# Mutations in a nanobody designed against an antibiotic biosynthesis monooxygenase

The target was an antibiotic biosynthesis monooxygenase from Alphaproteobacteria.

Target sequence: MITELTRLPVGKENGTAFEKSWIEAEKILVLQPGYVSHKIGRVVEDDQGYILEIVWASMEAHVTDFVGSPDFTAFIEHIAQYLNGDADVVHYATFSSSNNS

Starting nanobody, numbered sequentially rather than by an antibody scheme: QVQLQESGGGLVQAGGSLRLSCAASGNITSDYWMGWYRQAPGKEREFVAGIYRVYTTSADSVKGRFTISRDNAKNTVYLQMNSLKPEDTAVYYCAAFDFSKFKLYWGQGTQVTVSS

In silico complex, binder last:
Amino acid sequence: MITELTRLPVGKENGTAFEKSWIEAEKILVLQPGYVSHKIGRVVEDDQGYILEIVWASMEAHVTDFVGSPDFTAFIEHIAQYLNGDADVVHYATFSSSNNS
Amino acid sequence: QVQLQESGGGLVQAGGSLRLSCAASGNITSDYWMGWYRQAPGKEREFVAGIYRVYTTSADSVKGRFTISRDNAKNTVYLQMNSLKPEDTAVYYCAAFDFSKFKLYWGQGTQVTVSS
Repeated sequence: MITELTRLPVGKENGTAFEKSWIEAEKILVLQPGYVSHKIGRVVEDDQGYILEIVWASMEAHVTDFVGSPDFTAFIEHIAQYLNGDADVVHYATFSSSNNS
Repeated sequence: QVQLQESGGGLVQAGGSLRLSCAASGNITSDYWMGWYRQAPGKEREFVAGIYRVYTTSADSVKGRFTISRDNAKNTVYLQMNSLKPEDTAVYYCAAFDFSKFKLYWGQGTQVTVSS
């Protein structure tokens, strides 16, 4: 499993509209082959960003299968219009965790 | 601001081979995906193959016959098409997705015609 970590620079003037549009993007995301789970949150240190975390079954599930799919265009259209700068995307494999949630 | 230039299309007999190229230029960042799609007359555009870094995939209909590869120094992706069949006849489109800009770019397409 691989975790995608994406910072989305959504300015505060767009936050409410983005959050509504994200609900529609989420419907696309959760149906993708290789999707496992996700969460998205507002950056606490400022009001100009979101952090999206998606757990994928593999790197290929995200970076080849989803990106190449016909659903990908619709997914990015729900997000891209709200960005006021460049996104940042990284992937990591968890090497340690501790959870009492 | 990003230009995709396809080349290498043409007419080929069934069983033959072609190699398509797509060069990306302009303000594309270093973190991008590239892929190939095709559209036959009267049909919808379909995915053929994609590449991101060392990760590749291809459609089941072309697995074992088509190979995608990339030259990062030239910002160029290649599609090696072997054992071509008449049903591979289509306009082939290059695409690129820039993960930083969250933007999808399309080429203008190159015709591949496979005669029997």

All structures and binding effects described here were computed, and none was measured experimentally.

## Round 1: Y55->R/T56->K/F99->I/S100->Y

As a result of Y55->R/T56->K/F99->I/S100->Y, predicted affinity fell sharply from that of the starting design, the first template. In CDR2, R55 formed a salt bridge with target E60 but gave up the tyrosine's packing on M59 and V63, while K56 remained peripheral. In CDR3, I99 left target V67 and V89 for V63, and Y100 moved the backbone hydrogen bond from target A87 to V89. New charge pairing apparently could not offset the disturbed packing.

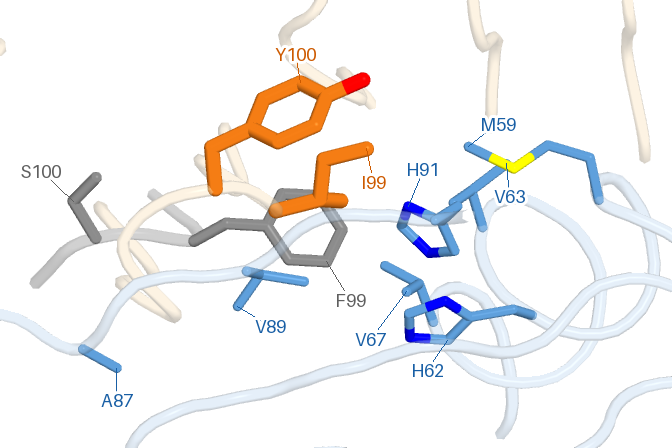
F99->I/S100->Y near target V63, V67, A87 and V89, with old side chains gray, new ones orange and target residues blue. These views use one predicted model apiece and draw its polar contacts as dashes; only those that persist from model to model count as bonds in the text.

## Round 2: F97->W/F102->Q

F97->W/F102->Q was predicted to render the binder less potent than the template. In CDR3, W97 retained target V67, F72 and I76. F102 had lain against target L8, I76, I79, A80, L83 and A87, whereas Q102 reached only the last two. A polar amide probably suited this hydrophobic patch poorly.

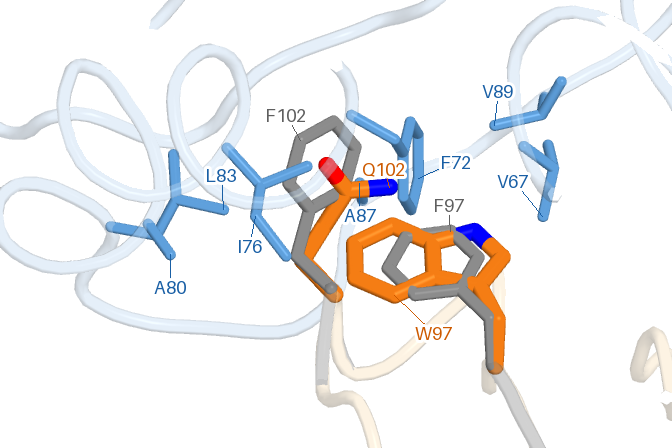
F97->W/F102->Q near target F72, I76, L83 and A87.

## Round 3: Y55->Q/F97->L

Once Y55->Q/F97->L was introduced, binding was expected to drop far below the template's. The variant could not be placed reliably on the target. It lacked two aromatic rings, which had covered target M59, E60 and V63 and target V67, F72 and I76, respectively.

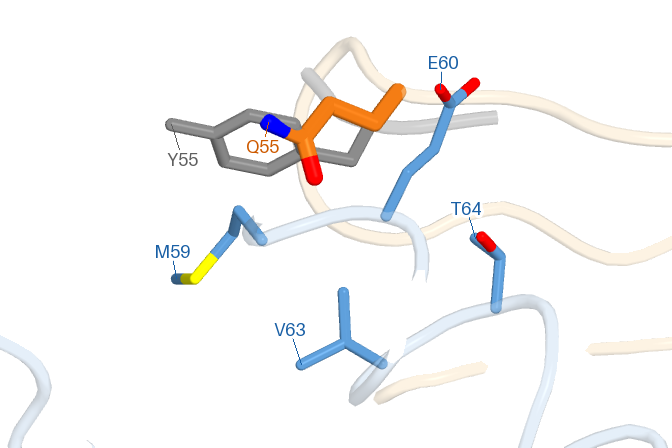
Y55->Q near target M59, E60 and V63.

## Round 4: Y55->N/F97->M

With Y55->N/F97->M, modelled binding was much poorer. Again no dependable pose emerged, suggesting that a small amide and a flexible methionine could not together replace those rings.

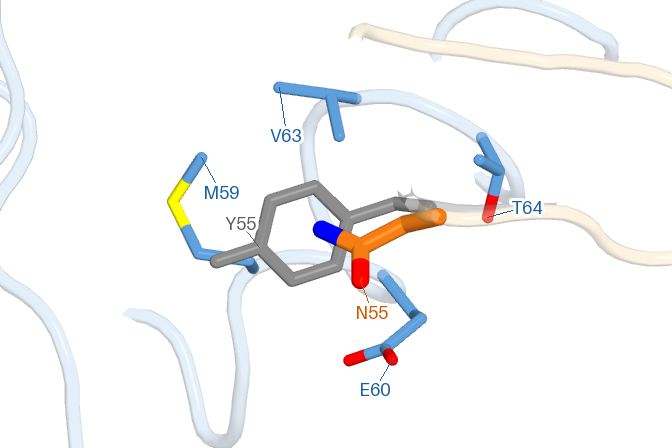
Y55->N near target M59, E60 and V63, with the variant laid onto the earlier design's pose.

## Round 5: Y52->P/Y55->L/T56->S/L104->Y

Following Y52->P/Y55->L/T56->S/L104->Y, computed affinity decreased steeply. The binding geometry was uncertain, leaving no new contacts to interpret. Both CDR2 tyrosines had rested on target V63, whereas binder T56 and L104 had only grazed the surface. Proline may also have distorted the loop.

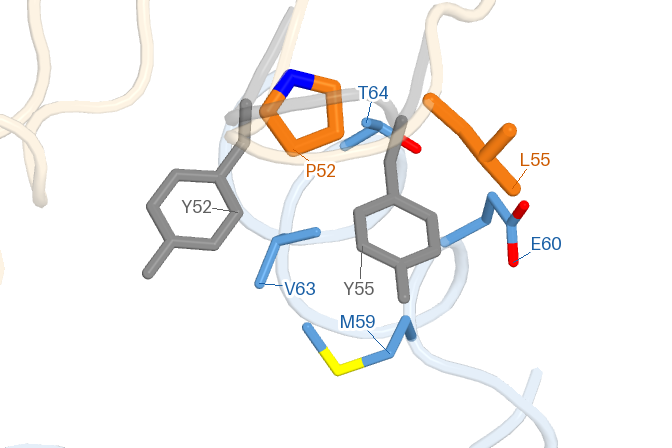
Y52->P/Y55->L near target M59, E60 and V63, with the variant laid onto the earlier design's pose.

## Round 6: W33->L/F99->W/S100->H/F102->W

W33->L/F99->W/S100->H/F102->W left the binder far less potent in the prediction. In CDR1, L33 lost the tryptophan's hydrogen bond to the target V63 backbone and its packing on G68. W99 exchanged target V67 for H62, H100 added a hydrogen bond to target A87, and W102 gained target F75 but lost A80 and A87. The bulkier CDR3 may have fitted less well.

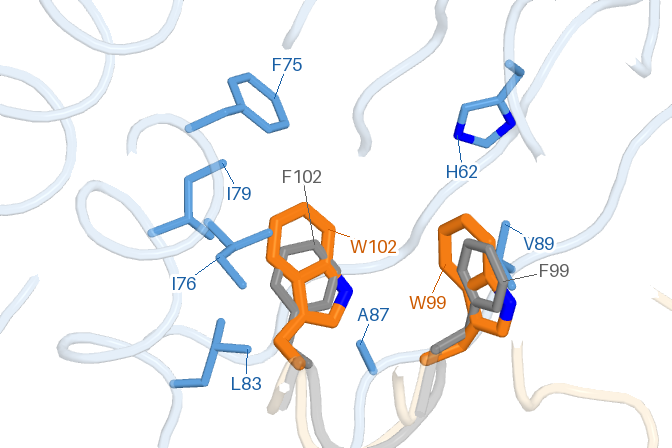
F99->W/F102->W near target H62, F75, I76 and V89.

## Round 7: F97->V/F102->Y

The F97->V/F102->Y variant was expected to bind much more weakly than the template. The shorter V97 no longer reached target I76, and binder F99 lost target V89. Y102 kept the phenylalanine's contacts and added target T6, although its hydroxyl may have been costly in such nonpolar surroundings.

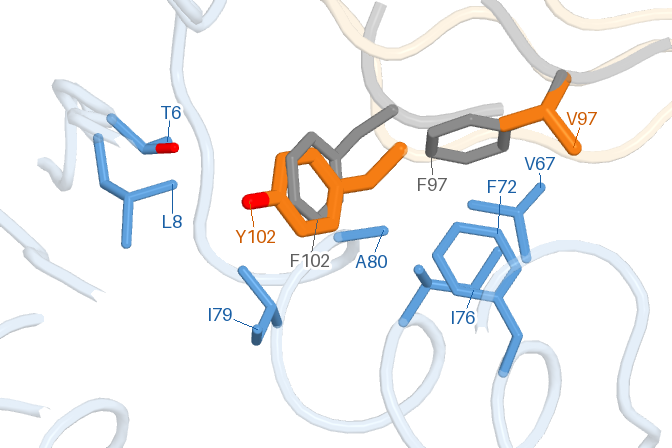
F97->V/F102->Y near target T6, F72 and I76.

## Round 8: S100->T/L104->M

When S100->T/L104->M was made, predicted binding was better, and this variant became the template. T100 preserved the serine's packing on target D86 and backbone hydrogen bond with A87. In CDR3, L104 had merely brushed target T73 and I76, whereas the longer M104 settled against F72. This hydrophobic contact was a plausible source of the gain, though neither mutation was tested alone.

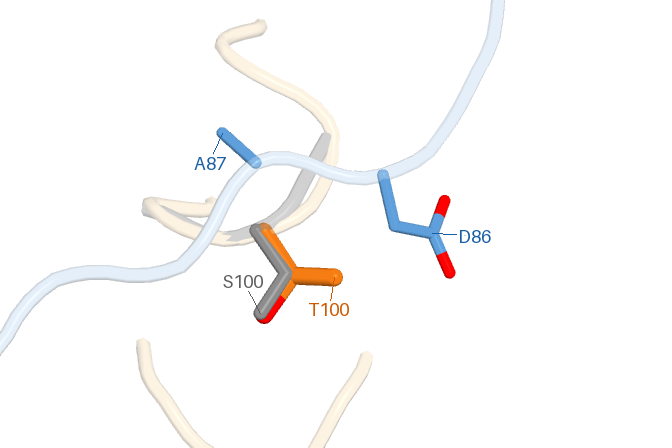
S100->T beside target D86 and A87.

## Round 9: G50->R/F97->Y

As a result of G50->R/F97->Y, modelled affinity dropped markedly. In CDR2, glycine had scarcely met target T64. R50 hydrogen-bonded to its backbone and pressed on target G68, which framework F47 lost, suggesting crowding. Y97 still covered target F72 and I76 and also touched V67, but binder F99 lost target V89.

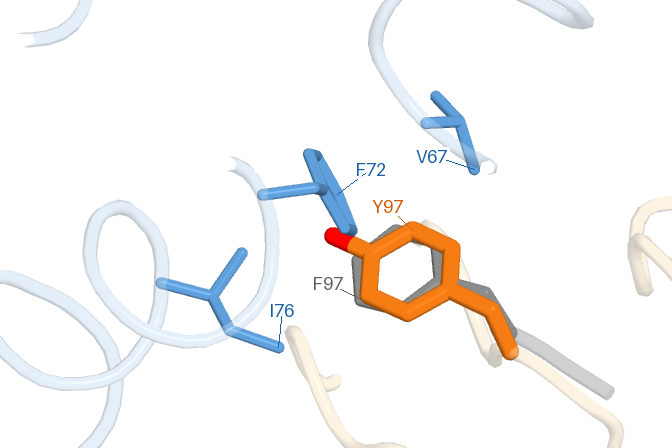
F97->Y near target V67, F72 and I76.

## Round 10: W33->F/F102->L

W33->F/F102->L rendered the binder more potent in the prediction and was carried into the template. F33 gave up the hydrogen bond to target V63, kept V67 and G68, and added T64. L102 released target L8 and I79 while holding I76, A80, L83 and A87. The contacts did not readily explain the gain, although smaller hydrophobic side chains may have seated more comfortably.

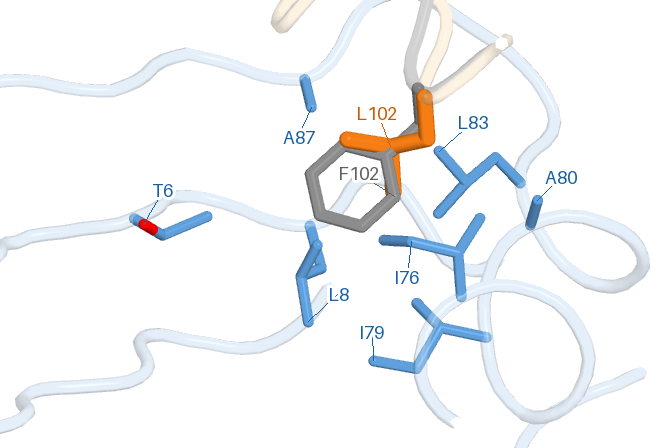
F102->L near target I76, A80, L83 and A87.

## Round 11: F97->L/F99->W

Once F97->L/F99->W was applied, binding was expected to decrease relative to the template. L97 fell short of target I76, as valine had, and W99 traded target V89 for H62 and V63. Binder L102 gained target I79 but lost A80 and A87, suggesting a disturbance along CDR3.

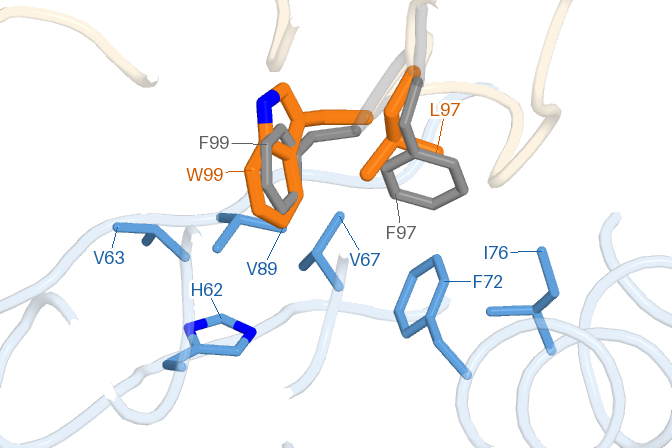
F97->L/F99->W near target H62, V63, I76 and V89.

## Round 12: T57->Y/F97->Y

With T57->Y/F97->Y, computed binding was far poorer. In CDR2, threonine had touched only target T64, whereas Y57 spread onto M59, E60 and V63, possibly competing with binder Y55, which lost M59. Binder F33 and F47 lost target V67 and G68, respectively. Y97 kept the same partners, so any penalty from its hydroxyl was not evident in the contacts.

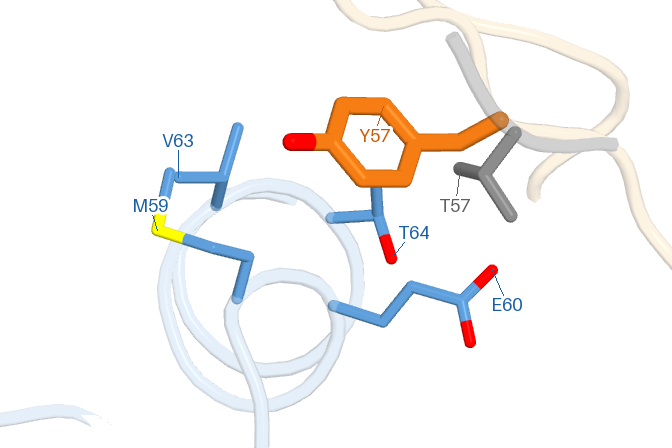
T57->Y near target M59, E60, V63 and T64, with the old binder laid onto the new pose.

## Round 13: G50->D/Y55->T

G50->D/Y55->T brought a large decrease in predicted affinity. D50 hydrogen-bonded to target T64, but T55 kept none of the tyrosine's contacts, and framework Y37 and F47 lost their respective hydrogen bond and packing with target G68. As with arginine, a side chain at binder position 50 may have obstructed close approach.

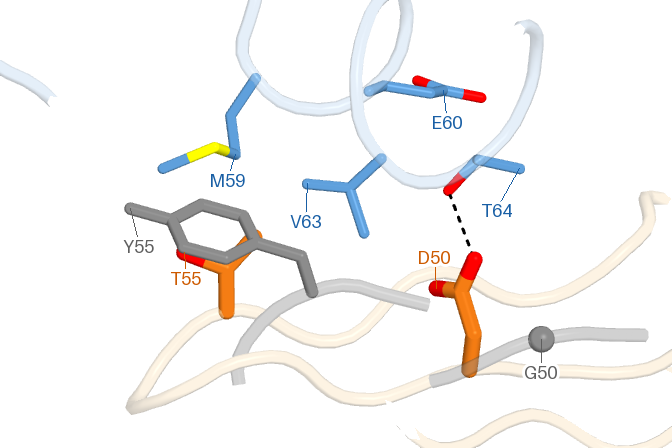
G50->D/Y55->T near target M59, E60, V63 and T64.

## Round 14: D31->N/Y32->F/R53->D/T57->K

D31->N/Y32->F/R53->D/T57->K was predicted to make the binder more potent, and all four mutations entered the template. Binder positions 31 and 32 in CDR1 and 53 in CDR2 made no lasting target contact before or after. K57 retained target T64 and reached the acidic D65 to form a salt bridge, while binder L102 lost target A80. The charge pair was the likeliest explanation, although the other mutations could have acted indirectly.

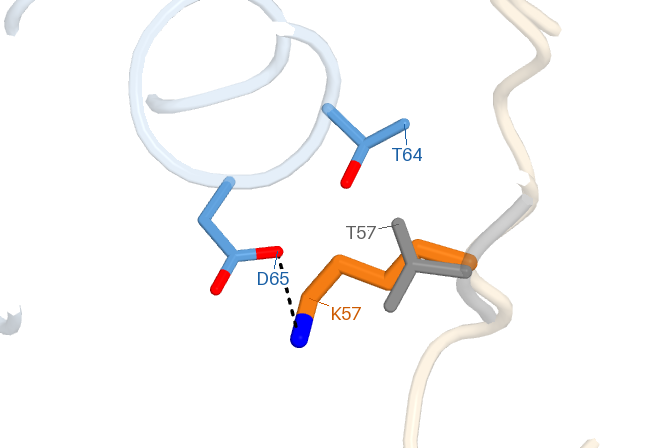
T57->K beside target T64 and D65.

## Round 15: F33->L/Y52->M/K101->N/L102->R

The F33->L/Y52->M/K101->N/L102->R variant was expected to bind far less well than the template. Its placement was unreliable. The mutations removed rings that had lain along target V63 to G68, eliminated the lysine that had paired with target D86, and put a charge where leucine had met target I76, L83 and A87.

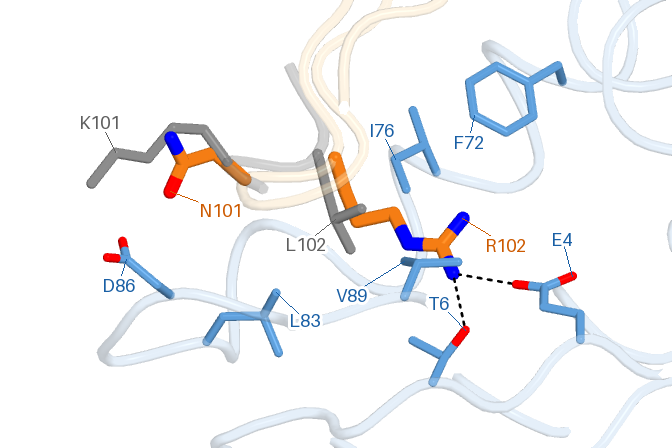
K101->N/L102->R near target I76, L83 and D86.

## Round 16: F33->Q/M104->N

When F33->Q/M104->N was made, modelled binding was substantially poorer. Q33 kept target V67 but lost T64 and G68, N104 abandoned target F72 and only skimmed T73, and binder Y37 lost its hydrogen bond to target G68. The amides were probably poor substitutes for nonpolar packing.

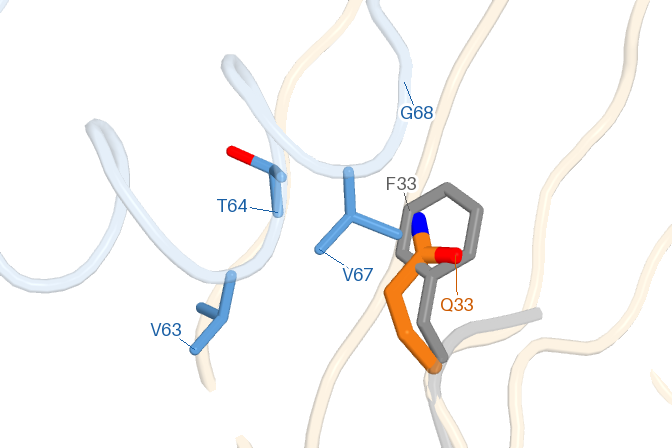
F33->Q near target T64, V67 and G68.

## Round 17: F33->V/Y55->R

As a result of F33->V/Y55->R, computed affinity fell steeply. The binder shifted on the surface, with V33 touching target V63 and V67 in place of the ring's broader coverage, and Y37 leaving target G68. R55 again paired with target E60 while forfeiting M59 and V63, an apparently unfavorable exchange.

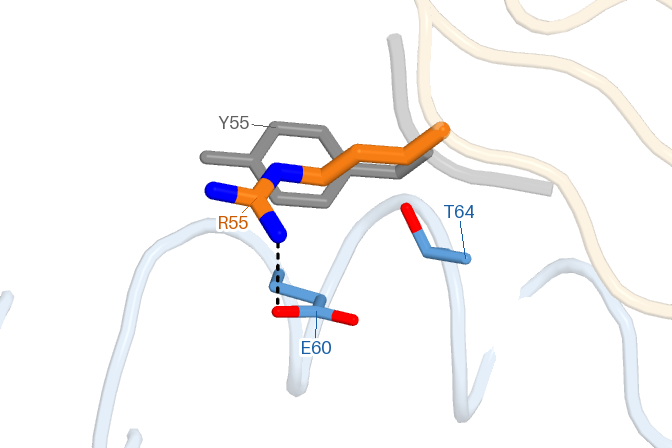
Y55->R near target E60 and T64, with the old binder laid onto the new pose.

## Round 18: F33->H/Y52->W/F97->L/L102->R

F33->H/Y52->W/F97->L/L102->R rendered the binder much less potent in the prediction. No credible pose was obtained. Arginine again replaced the leucine that had faced hydrophobic target I76 and L83, but three aromatic contacts changed with it, so the cause remained unresolved.

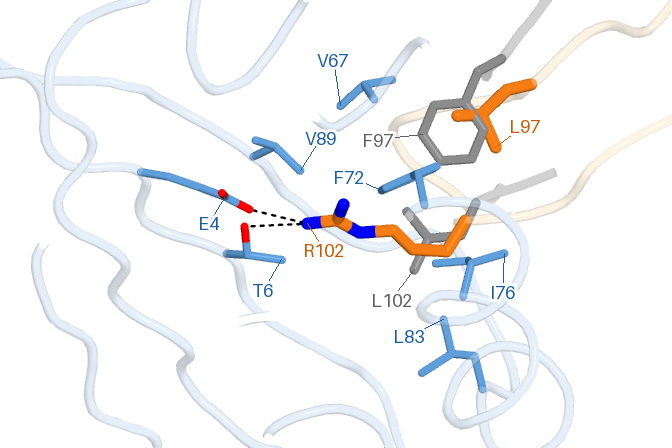
F97->L/L102->R near target V67, F72, I76 and L83.

## Round 19: F33->N/T56->Q

Once F33->N/T56->Q was introduced, binding was expected to decrease. N33 hydrogen-bonded to the target V63 backbone, as tryptophan had, but lost T64 and G68, and binder Y37 lost its hydrogen bond to target G68. Q56 remained marginal, so the missing ring seemed the likelier cause.

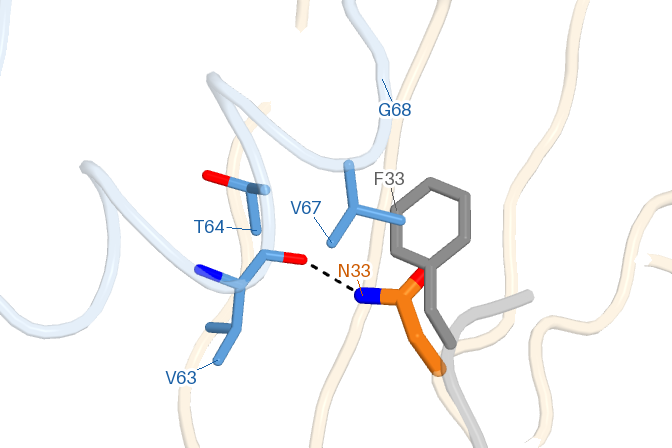
F33->N near target V63, T64, V67 and G68.

## The resulting design

The best design was the round 14 template, carrying D31->N/Y32->F/W33->F/R53->D/T57->K/S100->T/F102->L/L104->M. It was predicted to bind far better than the starting design, through a confidently modelled interface.

Final sequence: QVQLQESGGGLVQAGGSLRLSCAASGNITSNFFMGWYRQAPGKEREFVAGIYDVYTKSADSVKGRFTISRDNAKNTVYLQMNSLKPEDTAVYYCAAFDFTKLKMYWGQGTQVTVSS

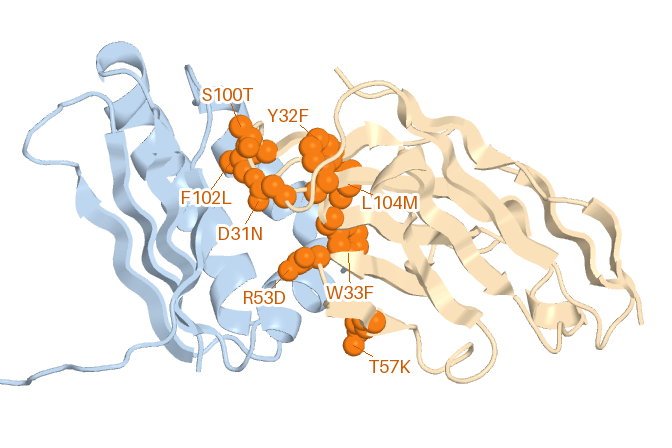
The final complex, with the target pale blue, the binder pale orange and side chains differing from the start as orange spheres.

## What the predictions favored

Because mutations always came in groups, preferences at single positions remained inferences. The predictions favored aromatic binder residues along the target's helical surface: F33 on T64, V67 and G68, Y52 on V63, Y55 on M59, E60 and V63, F97 on V67, F72 and I76, and F99 on V67 and V89. Hydrophobic L102 suited target I76, L83 and A87, and M104 suited target F72. Binder G50 seemed to leave room for framework Y37 and F47 to meet target G68.

The favored polar contacts were binder K57 and K101 paired with target D65 and D86, and a small residue at binder position 100 sharing a backbone hydrogen bond with target A87. The predictions argued against replacing binder Y55, F97 or F99, enlarging G50, putting nonaromatic or polar side chains at 33, placing polar ones at 102 or 104, and sacrificing hydrophobic packing for a new hydrogen bond or salt bridge.